# Side-chain swaps in a minibinder for S-adenosylmethionine decarboxylase

The target is the S-adenosylmethionine decarboxylase proenzyme from Ruminiclostridium.

Target sequence: MRPKSNCLVEAKEEQYKFIGTHILGDLYGISNEKLENIDFLEKVVTDGIMKANASCHGIQVKKFNTGGITLIALLAESHVSVHTYPEYNSTFIDAFTCGEHCNPQLIIDTIVEGLKPQKVIINQVRRGKNKRIRYIKSD

Starting binder sequence: SREIIARAIREFFELLNELEREGFFVDEVQGTFYDGSKPPQIVFQATPDEDQPLTPEERRRRRRRARRLIRRFERRVRRLQQ

All structures and binding effects here are computed, and none has been tested by experiment.

## 1. F13M

Swapping F13 for methionine in the binder's first helix makes predicted binding much weaker. The phenylalanine ring lies against target I23, Q105, I108, D109 and I122, whereas methionine reaches only I23 and Q105. A slim, flexible chain probably covers this largely hydrophobic patch less well. The starting design remains the parent.

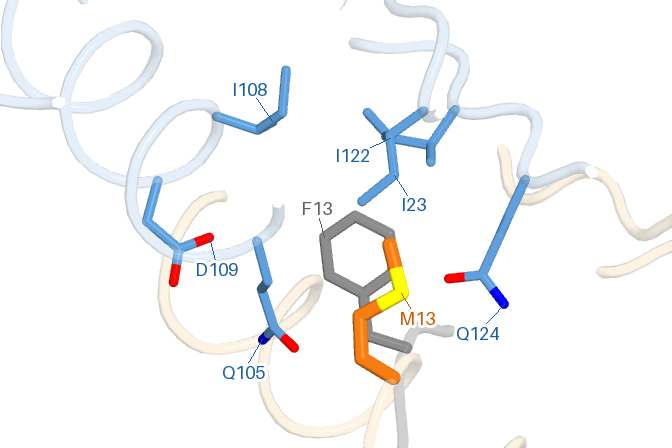
F13M beside target I23, Q105, I108, D109, I122 and Q124, with the old side chain gray, the new one orange and target residues blue, as in all close-ups. These views use one predicted model apiece and draw its polar contacts as dashes; the text counts only contacts that most of the models share.

## 2. I42Q and P48F

Together, I42Q in the binder's second strand and P48F in a loop leave the ranking about level. Neither original residue has a lasting target contact. Q42 just grazes target S138, and F48 finds no regular partner. Neither swap is kept.

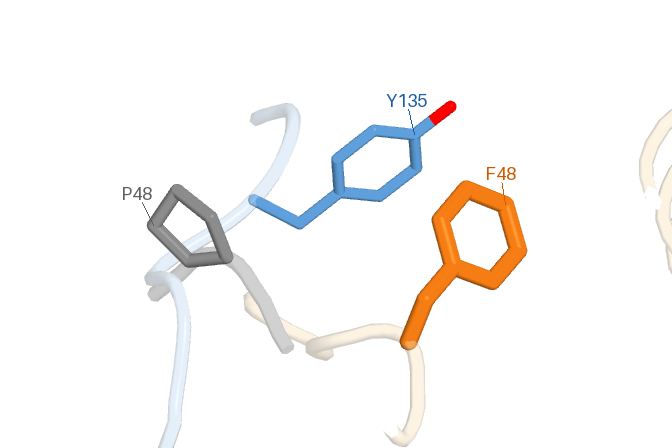
P48F with target Y135, the old binder superimposed on the new pose.

## 3. D27E

The D27E variant ranks higher and becomes the parent. Both acidic residues hydrogen-bond from this binder loop to target R126, backbone to backbone. The binder settles into a different position, but the contacts do not explain the gain.

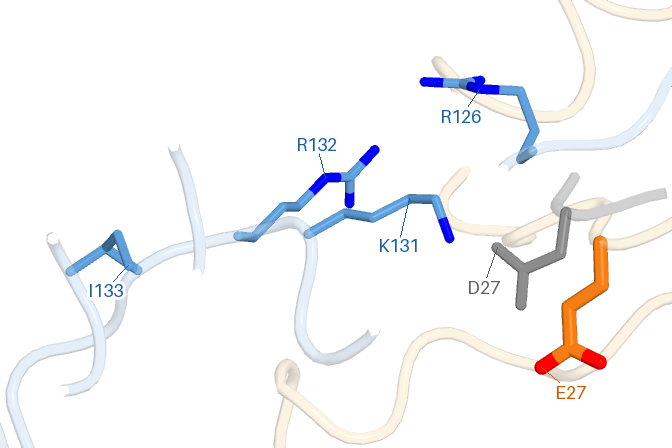
D27E with target R126, K131, R132 and I133.

## 4. R2S

Predicted binding is essentially unchanged by R2S, so the parent stays. At the start of the first helix, arginine hydrogen-bonds to the backbone of target G29 and K116 and rests against K116, P117 and Q118. Serine retains only a contact with K116, suggesting that arginine's wider network contributes little.

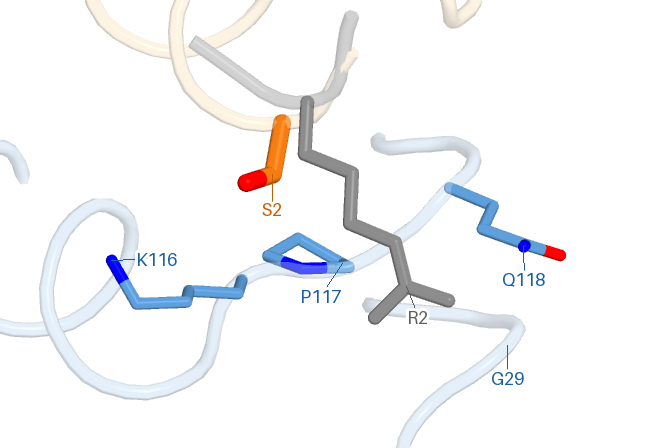
R2S with target G29, K116, P117 and Q118.

## 5. G31D

G31D, in the binder's first strand, brings a large predicted loss and is dropped. The backbone hydrogen bond to target I122 survives, but the binder moves on the target and its Q45 now touches target I133. Glycine has no side chain, so added bulk or charge beside hydrophobic I122 may be the difficulty.

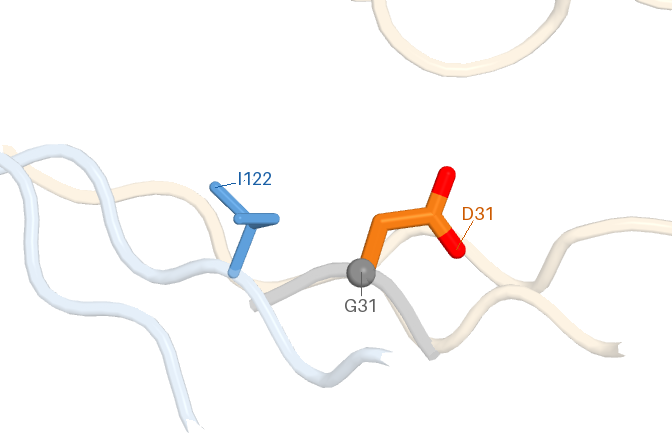
G31D with target I122.

## 6. G31E

The calculation strongly disfavors G31E. Where glycine pairs with the backbone of target I122, glutamate leaves the binder without a reliable placement, so its contacts cannot be interpreted. Both acids fit the idea of a cramped, nonpolar site, though they cannot separate size from charge. Glycine stays.

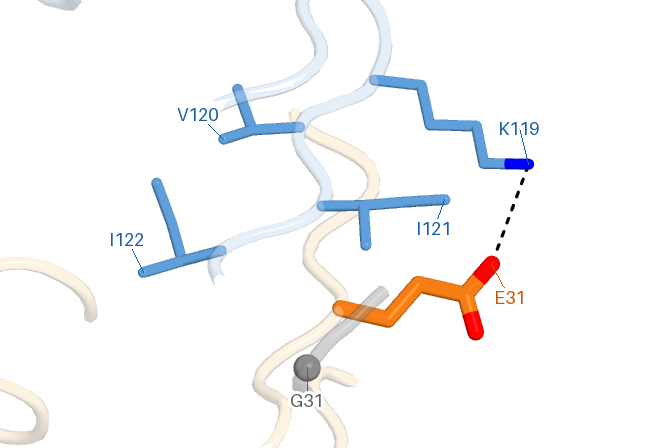
G31E with target K119, V120, I121 and I122.

## 7. E3Q

With E3Q, the variant ranks alongside the parent. Neutralizing this first-helix residue trades a salt bridge with target K116 for a contact with target E113, and binder R2 lets go of target G29 and K116. These polar links at the helix tip appear dispensable. The swap is not retained.

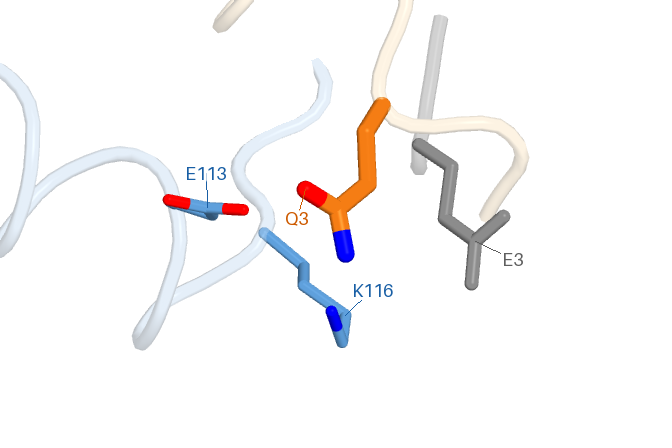
E3Q with target E113 and K116.

## 8. R2Y

R2Y produces no clear predicted gain or loss, and is set aside. Like serine, tyrosine touches only target K116 and gives up arginine's hydrogen bonds. Elsewhere, binder F44, Q45 and A46 pick up contacts along target R134 to I136, without a net benefit.

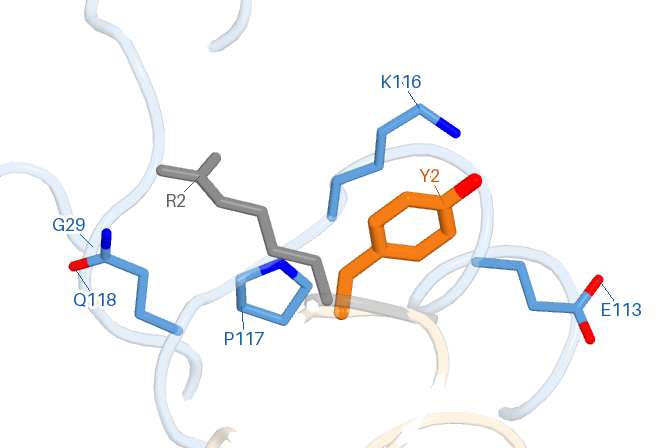
R2Y with target G29, E113, K116, P117 and Q118.

## 9. I5V

I5V is predicted to stabilize the complex and joins D27E in the parent. Isoleucine in the first helix touches target Q118 and V120, while valine touches only V120. Being one carbon smaller, valine may sit more comfortably against the target strand while preserving the hydrophobic contact.

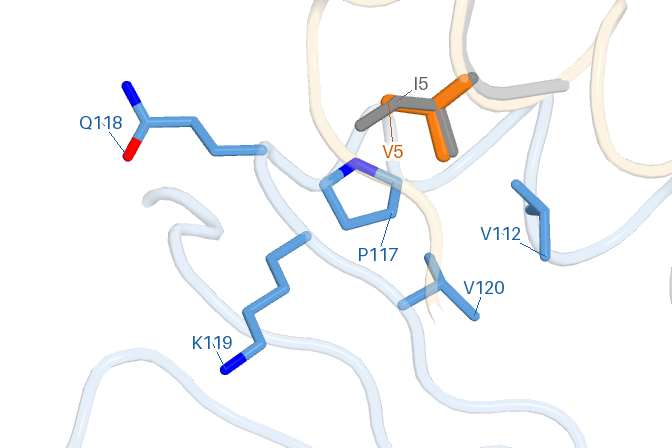
I5V with target V112, P117, Q118, K119 and V120.

## 10. F13L

Predicted binding is far weaker with F13L, and the parent stands. Phenylalanine spans target I23, Q105, I108 and I122, but with leucine the model finds no dependable binding arrangement. Taken with methionine, this suggests that hydrophobicity alone is insufficient and that the ring's size and flat shape matter.

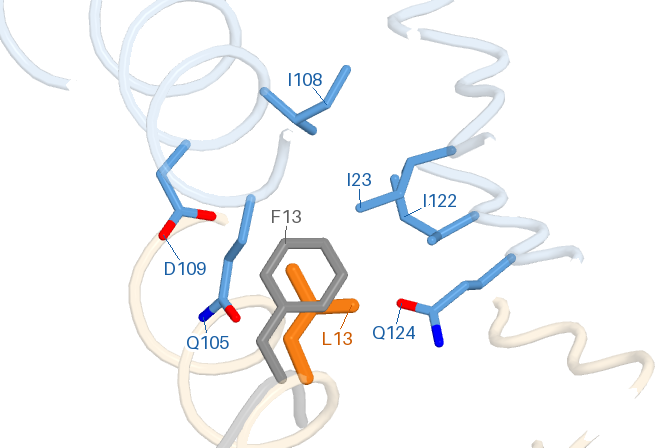
F13L with target I23, Q105, I108, D109, I122 and Q124.

## 11. R59Y

The R59Y variant ranks lower and is not adopted. Neither residue at this site in the binder's second helix consistently touches the target. Binder F25, V29 and T47 gain contacts with target K129, Q124 and R132, respectively, which leaves the loss unexplained.

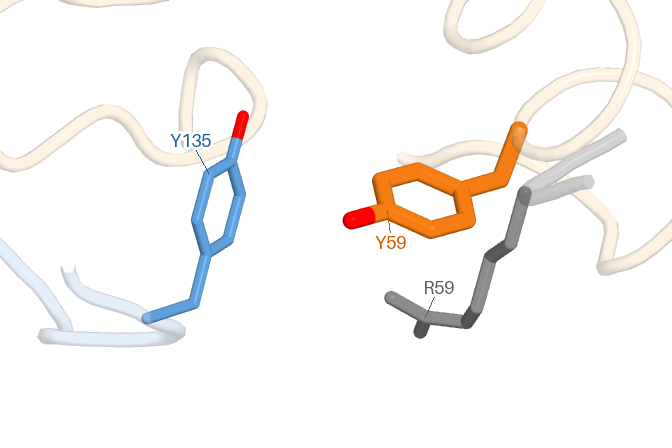
R59Y with target Y135.

## 12. F33L

F33L is predicted to destabilize the complex, so phenylalanine stays. Leucine preserves the first strand's backbone hydrogen bond to target V120 but loses the ring's contact with target I122. Binder R2 also sheds contacts, although these seemed expendable earlier. Poorer coverage of I122 is the likelier cause.

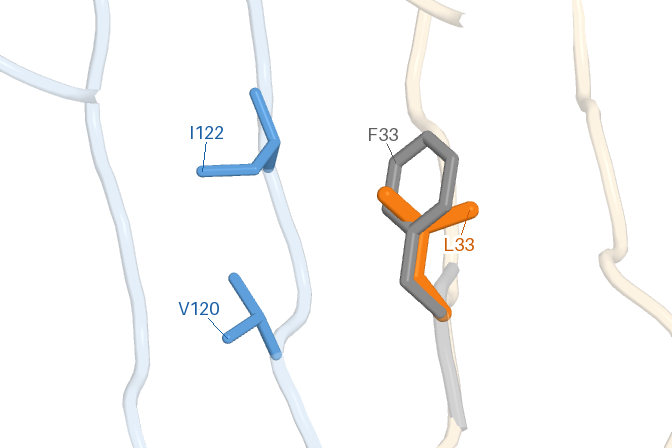
F33L with target V120 and I122.

## 13. V29A and R59Y

Combining V29A with R59Y gives a predicted gain, and both swaps enter the parent. Alanine maintains the first strand's backbone hydrogen bond to target Q124, and Y59 still has no persistent target partner. Binder E50 gains a contact with target K131, while binder F12 leaves target I122.

Since R59Y alone ranks lower against the same parent, the benefit appears to depend on V29A, perhaps because a smaller side chain eases the fit beside the target strand. Alanine is untested alone, so the swaps may also act jointly.

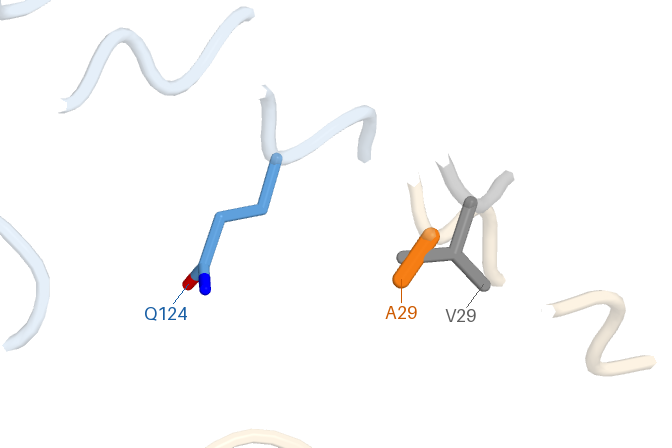
V29A with target Q124.

## 14. Y34S and T47V

The pair Y34S and T47V is disfavored by the calculation and discarded. In the first strand, serine still touches target K119 as tyrosine does, but neighboring binder F33 loses target I122. Loop position 47 makes no regular target contact with either residue. The lost I122 contact echoes F33L, though neither swap can be singled out.

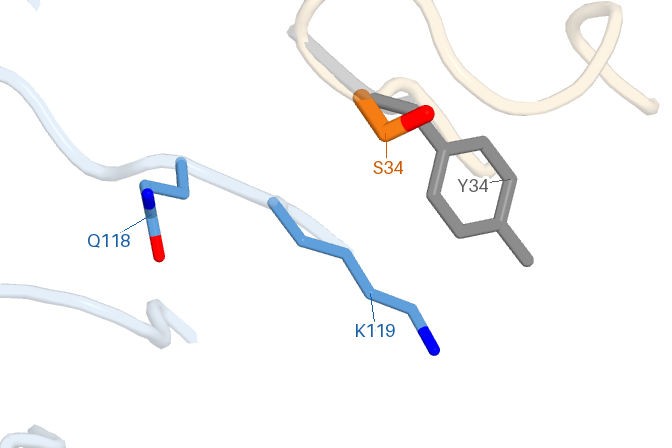
Y34S with target Q118 and K119.

## 15. R2P

R2P leaves predicted binding about where it was, and arginine remains. Proline touches target K116 but loses the hydrogen bonds to target G29 and K116 and the contact with Q118. Binder E50 also releases target K131. Proline is often tolerated in a helix's first turn, and this position again looks permissive.

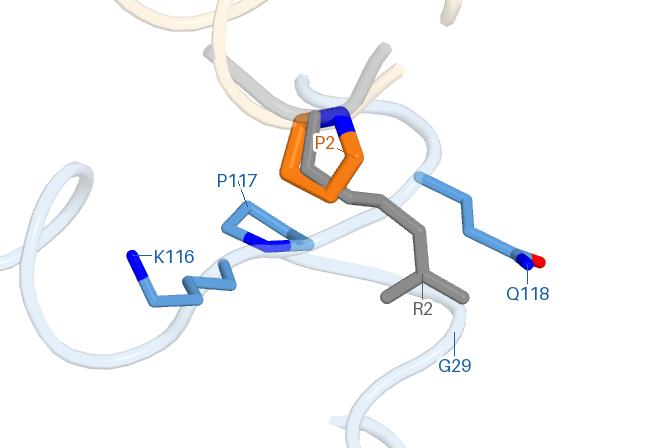
R2P with target G29, K116, P117 and Q118.

## 16. E50D

Shortening a binder loop residue with E50D has no appreciable effect on the ranking. Glutamate reaches target K131, whereas aspartate has no lasting partner, so this contact seems to add little. The parent is unchanged.

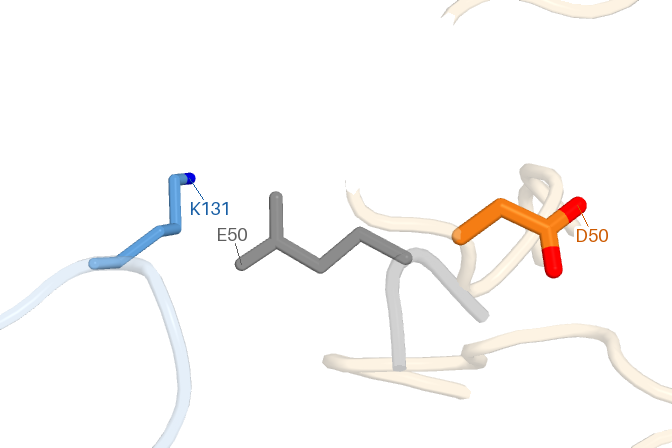
E50D with target K131.

## The final design

The best design is the variant from trial 13, carrying I5V, D27E, V29A and R59Y. It ranks far above the starting design, and its interface is predicted with confidence.

Final binder sequence: SREIVARAIREFFELLNELEREGFFVEEAQGTFYDGSKPPQIVFQATPDEDQPLTPEEYRRRRRRARRLIRRFERRVRRLQQ

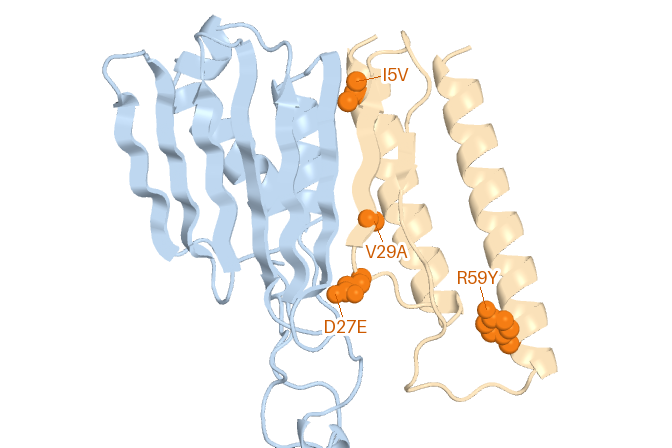
The final complex, with the target pale blue, the binder pale orange and side chains that differ from the start as orange spheres.

## What this target wants

The predictions favor a binder that pairs a strand with the target's strand and lays a helix alongside. Binder E27, A29, G31, F33 and D35 form backbone hydrogen bonds with target R126, Q124, I122, V120 and Q118, respectively. Glycine is favored over either acid at binder position 31, glutamate over aspartate at 27, and alanine at 29, at least alongside Y59.

Binder V5, I9, F13 and F33 cover the hydrophobic surface formed by target I23, I108, V112, V120 and I122. The calculation prefers phenylalanine at 13 and 33 and the smaller valine at 5. Around them, binder R10 forms salt bridges with target D109 and E113, binder E20 pairs with target R126, and binder N17 hydrogen-bonds to target Q105. These polar residues, like I9, are never varied, so their importance is untested.

Binder positions 2, 3 and 50 tolerate the swaps tried, even when contacts disappear. The changes most clearly disfavored are an aliphatic chain in place of the ring at 13 and an acidic side chain at 31.